# Nanobody designs against a Thermoactinomyces DUF488 protein

The target is a DUF488 domain-containing protein from Thermoactinomyces.

Target sequence: MYTSNFANVQKIIEAGLRPVAISIGLPKMYKGEHEFRLAPTWAMLKMPREEYDRLFLKKLASLDPVQLYQSLGEDAVLLCFEKHNDWCHRRLVAEWFESELGIVVPEFGFDRSETLPYCQCGTKKKDDDSDIQGSLF

Starting nanobody, numbered sequentially along the chain: QVQLVESGGGLVQPGRSLRLSCAASGYTVSKYADAWYRQAPGKQRELVASIFAKGITYYADSVKGRFTISRDNGKNTVYLQMNSLKPEDTAVYYCNVGGNRYWGQGTQVTVSS

Structure prediction before any mutation:
């Protein structure tokens, strides 16, 4: 299991892996799988990062990590819009799987050591537009 | 410096049993998820069984009720007990340990009459 962004969808497919969107919005050309249970809500998108993180962690705590991992599969690549080490909930989801299951969830194309802890990633999320890269988190 | 020693593969008749072992050094088995994968000729590698850090197990539908994953913390070893072997189980079996970080070199299992 990996994390990535929508810019890498073709490379992910060429590697024999499965792109799975976990953003609330999707790029117009994206036709792949979507795991809505791992997406933020519309209300969360308007919150400061501290409140966003608290609510997203509470959402994850209500989910079954084993069931989700089995459903997604080991070949799943969880996608959002943000660049590597920018602030994105995909890293929070990855760290949740790592702590609950004892697996390692790297960013696609990077060694796990090259990925910052979620608390050290990027800048605070900006307000979104409806569906475009850099406008959704 | 993680080292993995896989053993217990071989040629067996259908309906027989094998036990695969993956002995680890430089890493503590009980702290992470460990798994067994297999790859048949011309096919993609598939997950056979997992044991997660909290002790929860998972099995592929093709092996449920026949295969058992376990670990012995005292021996730092992960096992795959394979009962009622079928020709379709013929593959190279790989241990994958330390939360999918470390791979064994593989052991051949051949099920043939």
């Amino acid at each position: 299991m990996y994390t990535s962004n929508f810019a890498n969808v073709q490379k992910i497919i060429e590697a024999g892996l499965r792109p799975v969107a976990i953003s609330i919005g999707l790029p117009k050309m994206y036709k792949g799988e979507h795991e809505f249970r791992l997406a933020p809500t519309w209300a969360m998108l308007k919150m400061p990062r501290e409140e966003y993180d608290r609510l997203f962690l509470k959402k994850l705590a209500s989910l079954d990590p084993v069931q989700l991992y089995q459903s997604l599969g080991e070949d799943a690549v969880l996608l959002c819009f943000e660049k590597h080490n920018d602030w994105c909930h995909r890293r929070l989801v990855a760290e949740w799987f790592e702590s609950e299951l004892g697996i390692v969830v790297p960013e696609f194309g990077f060694d796990r050591s090259e990925t910052l802890p979620y608390c050290q990633c990027g800048t605070k999320k900006k307000d979104d537009d409806s569906d475009i890269q850099g406008s959704l988190f | 410096q993680v080292q993995l020693v896989e053993s217990g593969g071989g040629l067996v008749q259908p309906g027989r049993s094998l036990r695969l072992s993956c002995a680890a050094s430089g890493y503590t088995v009980s702290k992470y998820a460990d798994a067994w994968y297999r790859q048949a000729p011309g096919k993609q590698r598939e997950l056979v069984a997992s044991i997660f850090a909290k002790g929860i197990t998972y099995y592929a539908d093709s092996v449920k009720g026949r295969f058992t994953i376990s670990r012995d913390n005292g021996k730092n070893t992960v096992y795959l007990q394979m009962n009622s072997l079928k020709p379709e189980d013929t593959a190279v079996y790989y241990c994958n340990v330390g939360g999918n970080r470390y791979w064994g070199q593989g052991t051949q299992v051949t099920v043939s009459s």

All structures here are computed, so every effect on binding is a prediction rather than a measurement.

## The binder's CDR2 and CDR3 loops

From what the model says, I56P in CDR2 together with G99S in CDR3 likely diminishes binding. Neither this design nor the start settles into a reliable position on the target, so contacts cannot explain the difference. The start remains the incumbent.

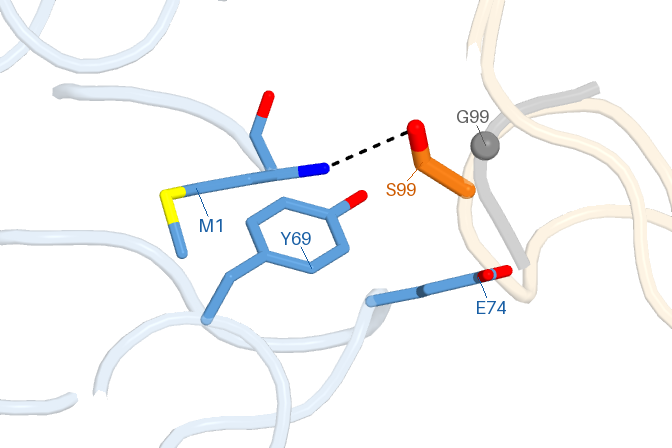
G99S near target Met1, Tyr69 and Glu74, with the old binder laid onto the new pose; in all close-ups the old side chain is gray, the new one orange and the target's residues blue. Throughout, dashed lines are the polar contacts of just the one model drawn; the text goes by what most predictions agree on, which may be fewer bonds.

Introduced alone, I56K gives an improved predicted affinity and becomes the incumbent. The binder now has a credible placement, with Lys56 against target Val66. Lysine may suit this spot because its carbon chain can cover a nonpolar group while its charged tip stays exposed.

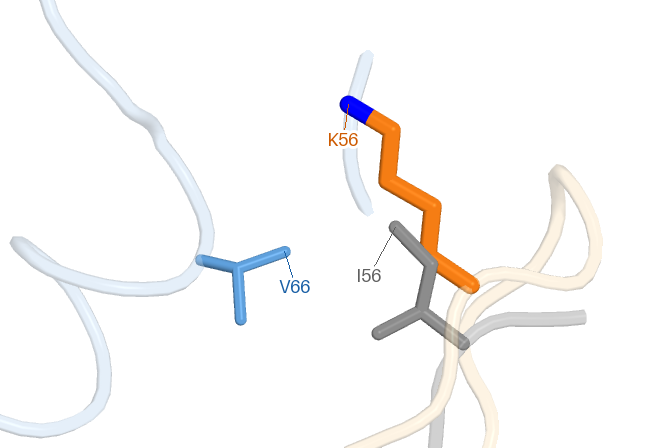
I56K beside target Val66.

Following R101N in CDR3, the binder is expected to bind much more weakly. Arg101 rests on target Val104, whereas with asparagine the whole placement becomes uncertain. The shorter side chain may be unable to cover the valine.

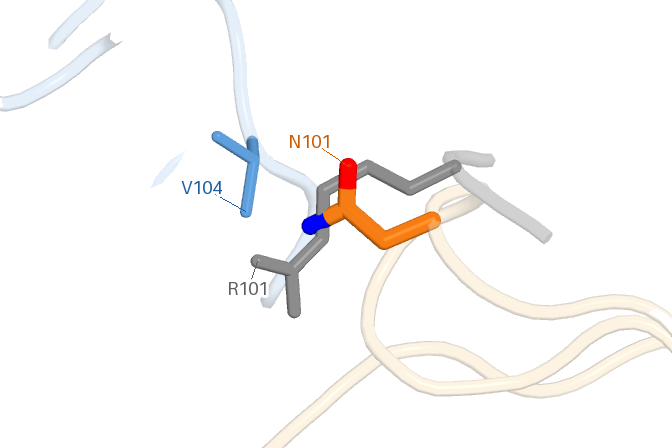
R101N beside target Val104.

## Around target Val66, Tyr69 and Gln70

With F52Y in CDR2, the modelled hold on the target is essentially unchanged. Phe52 lies against target Val66, Tyr69 and Leu101. Tyrosine keeps Val66 and Leu101 but trades Tyr69 for a hydrogen bond to Gln70, apparently an even exchange. The incumbent keeps Phe52.

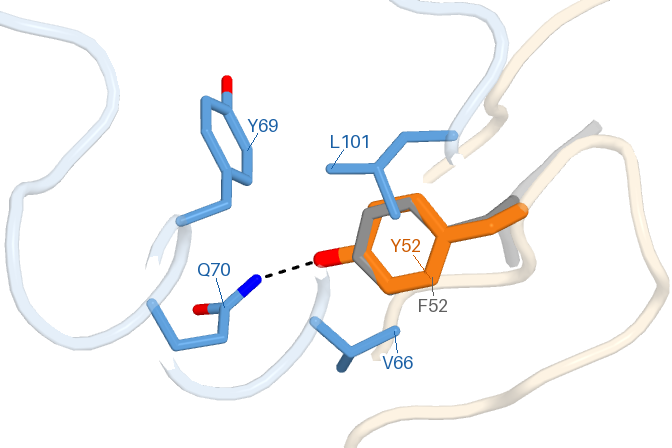
F52Y among target Val66, Tyr69, Gln70 and Leu101.

The S50H mutant, also in CDR2, should bind about as well as the incumbent. Ser50 only grazes target Gln70, while histidine leans on Tyr69. There is room for a ring but no evident benefit, and serine stays.

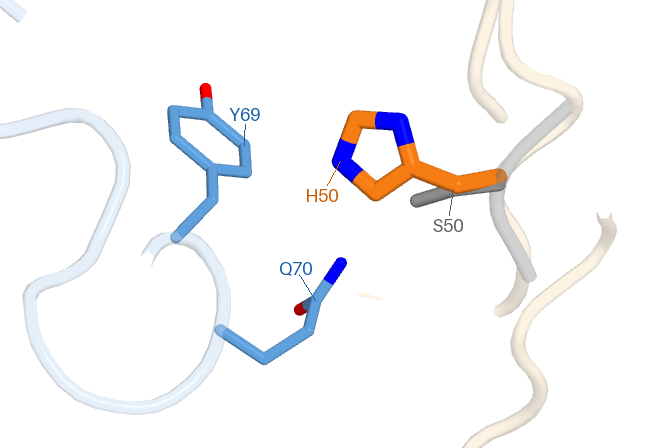
S50H near target Tyr69 and Gln70.

Scoring of F52H places its predicted binding far below the incumbent's, and the model can no longer position the binder reliably. Histidine is smaller and more polar than phenylalanine or tyrosine, and is probably a poor partner for the hydrophobic patch around target Val66 and Leu101.

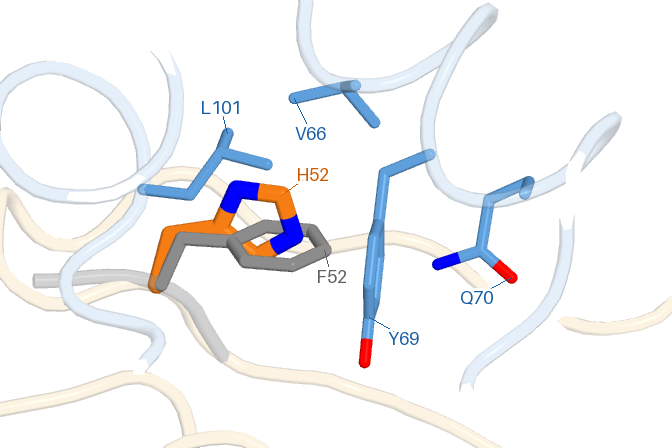
F52H, laid onto the earlier pose, with target Val66, Tyr69, Gln70 and Leu101.

The model suggests that F52V with R101V greatly diminishes binding. No dependable arrangement emerges. Short, branched valines replace both the ring on the hydrophobic patch and the long chain on target Val104, so either edit could be responsible.

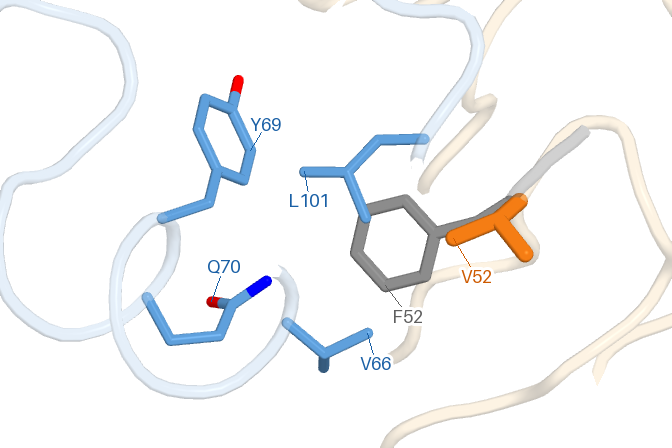
F52V, laid onto the earlier pose, with target Val66, Tyr69, Gln70 and Leu101.

## Along the target from Ser99 to Val104

Introduced into CDR2, A53I gives a greatly improved predicted affinity and becomes the incumbent. Ala53 offers a backbone hydrogen bond to the backbone of target Leu101. Isoleucine keeps it and adds packing against Glu100, Leu101 and Gly102, while binder Lys54 gains a hydrogen bond to the backbone of target Ser99. The larger side chain plausibly fills space that alanine leaves empty.

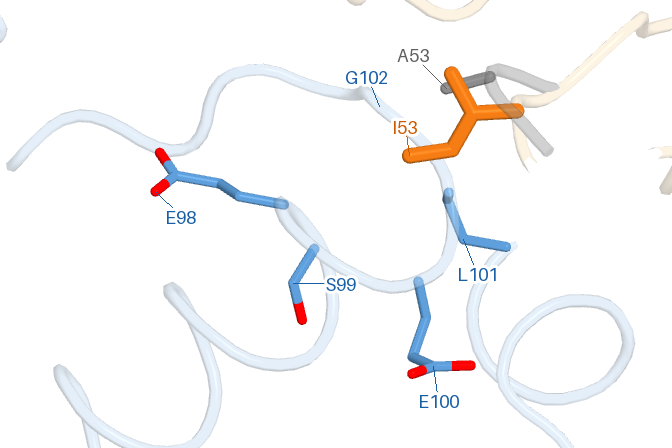
A53I beside target Glu98 through Gly102.

Following G99I, the binder is predicted to bind far more weakly, and its placement is in doubt. Binder Gly99 pairs backbone to backbone with target Val104. A branched side chain may obstruct that close approach or disfavor the loop shape it requires.

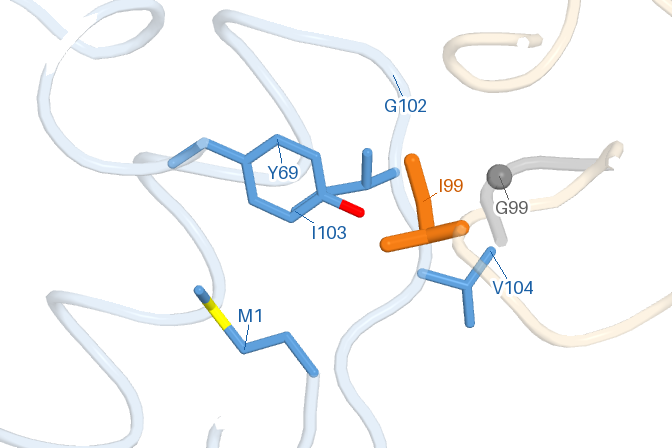
G99I, laid onto the earlier pose, with target Tyr69, Gly102, Ile103 and Val104.

With A33Y in CDR1 and F52W, the modelled hold loosens sharply and no trustworthy complex forms. In the incumbent, Ala33 hydrogen-bonds backbone to backbone with target Gly102 and nestles against Gly102 and Ile103, while Phe52 covers the hydrophobic patch. Either larger side chain might crowd the interface.

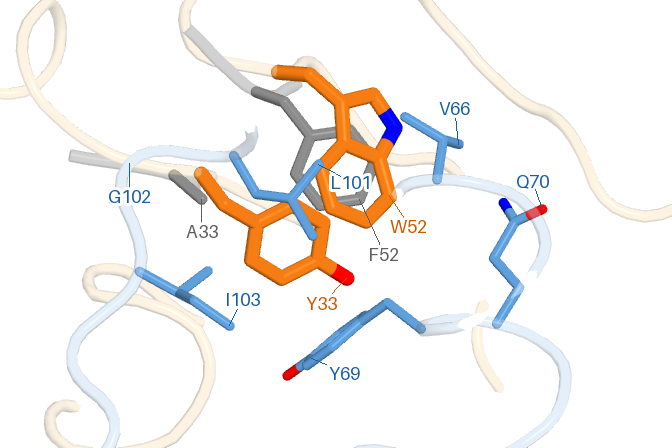
F52W and A33Y with target Val66, Tyr69, Leu101, Gly102 and Ile103.

## Binder positions 56 to 58 and 101

The Y58Q mutant, in CDR2, should bind less avidly than the incumbent. Tyr58 both rests on target Gln70 and hydrogen-bonds to it, and glutamine keeps only the packing. Hydrogen bonds from binder Lys54 and Asn100 to the backbones of target Ser99 and Glu74, respectively, also disappear, suggesting that tyrosine steadies the wider interface.

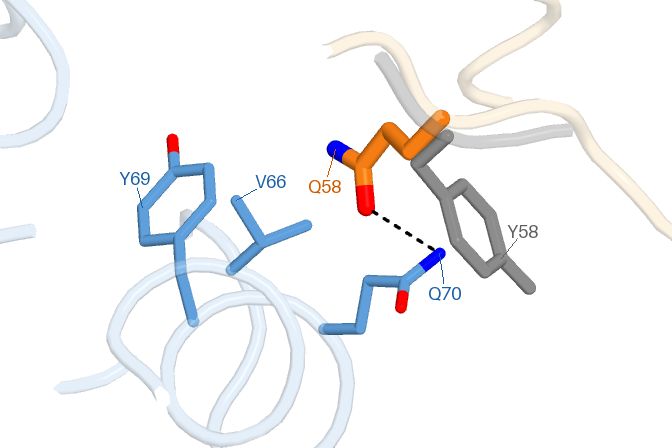
Y58Q near target Val66, Tyr69 and Gln70.

Scoring of T57S puts its predicted binding roughly level with the incumbent's, and threonine stays. Both side chains merely brush target Val66. Binder Asn100 again loses its bond to target Glu74, so that bond appears to matter little.

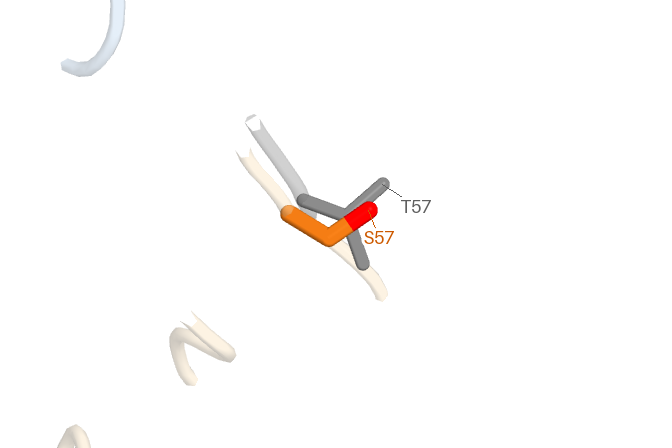
T57S, with no target residue close enough to be drawn.

According to the model, R101F likely diminishes binding severely. Phenylalanine keeps arginine's contact with target Val104 and adds Tyr2 and Pro106, while the seemingly dispensable Asn100 bond is lost. These contacts do not explain the drop, and they show that touching more of the target need not help.

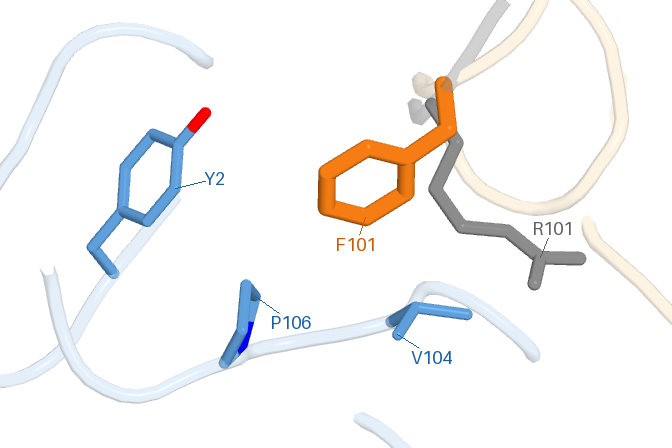
R101F with target Tyr2, Val104 and Pro106.

Introduced into the incumbent, K56L compromises predicted affinity. Leucine meets target Val66 just as lysine does, and the binder's Asn100 bond again disappears. Since lysine also outperforms the original isoleucine, its positive charge may be what counts, with the acidic target Glu100 nearby.

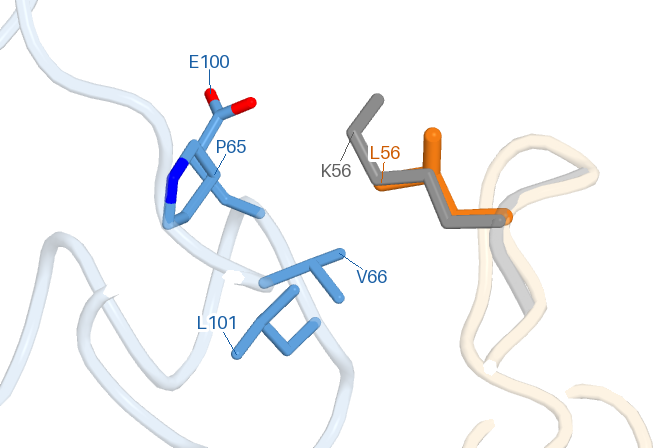
K56L near target Pro65, Val66, Glu100 and Leu101.

Following T57W and R101Q together, the binder is expected to bind more strongly, and this design becomes the incumbent. Trp57 still only skims target Val66, and Gln101 rests on Val104 as arginine does. Binder Lys56 gains contact with target Pro65, while Ala33 loses target Ile103 and Asn100 loses its bond to target Glu74. The contacts offer no clear cause, and neither edit can be credited alone.

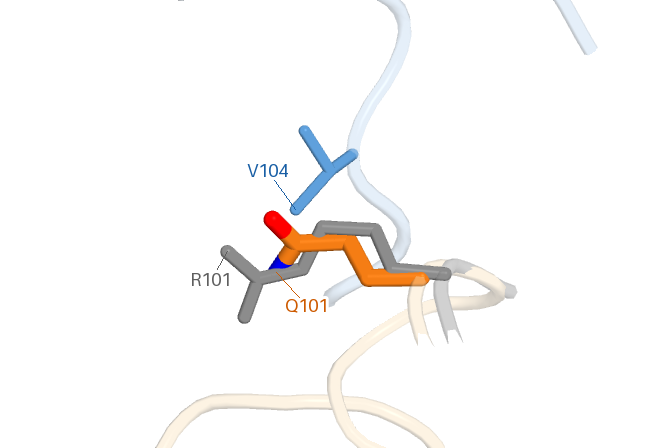
R101Q beside target Val104.

## The CDR2 contact face and binder Asn100

With F52G and Y58F, the predicted hold loosens drastically, leaving the binder without a convincing position. Glycine removes the ring that covers target Val66, Tyr69 and Leu101. Phenylalanine removes the hydroxyl from Tyr58, which now lies against target Val66 and Gln70. Losing a whole ring seems the greater disruption, but the effects are not separated.

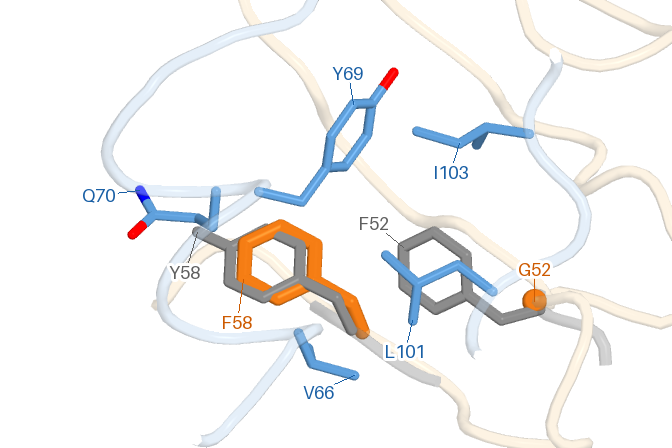
Y58F and F52G, laid onto the earlier pose, with target Val66, Tyr69, Gln70 and Leu101.

The N100I mutant, in CDR3, should bind far less avidly than the incumbent, and its placement is unresolved. Asn100 makes only glancing contact with target Met1, Tyr69 and Glu74, too little to explain the loss. Asparagine may support a loop conformation that branched isoleucine adopts poorly.

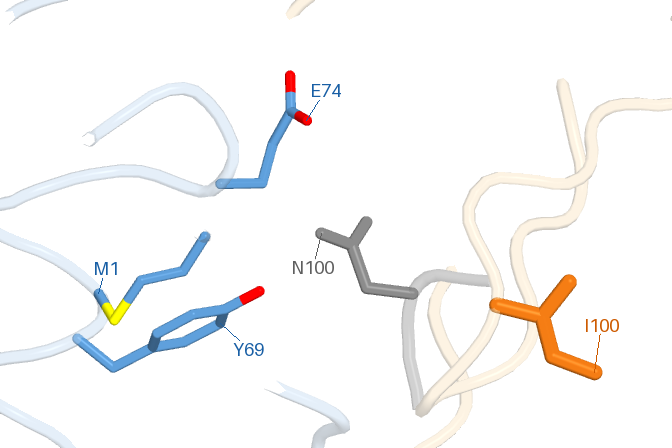
N100I, laid onto the earlier pose, with target Met1, Tyr69 and Glu74.

Scoring of I53Y places its predicted binding below the incumbent's. Tyrosine retains the backbone bond to target Leu101 and the packing on Leu101 and Gly102, but loses Glu100, and binder Lys54 loses its bond to target Ser99. New contacts from binder Ala33 to target Gly102 and from Phe52 to target Ile103 evidently do not compensate. Isoleucine seems to fit better than either small alanine or bulky tyrosine.

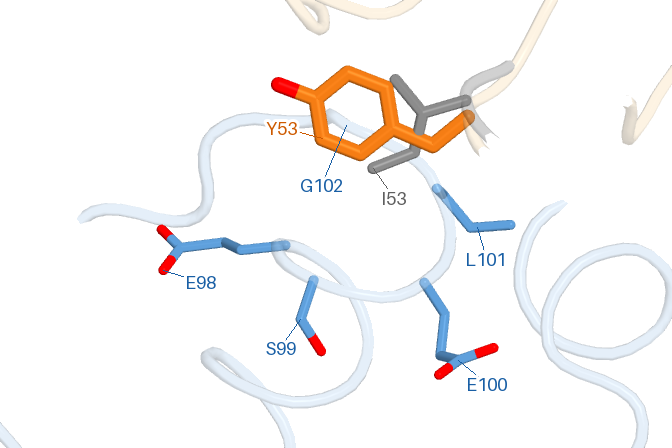
I53Y beside target Glu98 through Gly102.

## What this target wants from a binder

The best design carries A53I, I56K, T57W and R101Q. It is predicted to bind far better than the start, with a confidently modelled interface.

Final sequence: QVQLVESGGGLVQPGRSLRLSCAASGYTVSKYADAWYRQAPGKQRELVASIFIKGKWYYADSVKGRFTISRDNGKNTVYLQMNSLKPEDTAVYYCNVGGNQYWGQGTQVTVSS

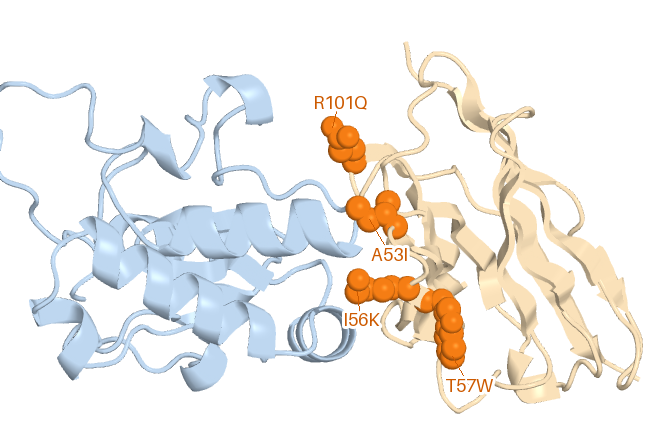
The final complex, with the target pale blue, the binder pale orange and side chains that differ from the start as orange spheres.

The predictions favor a CDR2 that covers the target's hydrophobic patch: phenylalanine or tyrosine at binder position 52 over Val66 and Leu101, isoleucine at 53 against Glu100 through Gly102, and tyrosine at 58 against Val66 and Gln70. They also favor positive charge beside target Glu100, which forms salt bridges with binder Lys54 and Lys56 in the final model.

Backbone hydrogen bonds join binder Ala33, Ile53 and Gly99 to target Gly102, Leu101 and Val104, respectively, and the results support keeping glycine at 99 and, less certainly, alanine at 33. Asparagine is preferred to isoleucine at binder position 100. At 101, a long, flexible polar side chain, glutamine or arginine, appears to suit target Val104, which binder Tyr32 also touches. Framework Tyr37, Arg45 and Trp103 meet target Glu74, with Arg45 forming a salt bridge, though none is varied here. Binder positions 50 and 57 look tolerant.

The predictions argue against histidine at binder position 52, tyrosine at 53, purely hydrophobic side chains at 56, glutamine at 58, branched bulk at 99 or 100, and asparagine or phenylalanine at 101.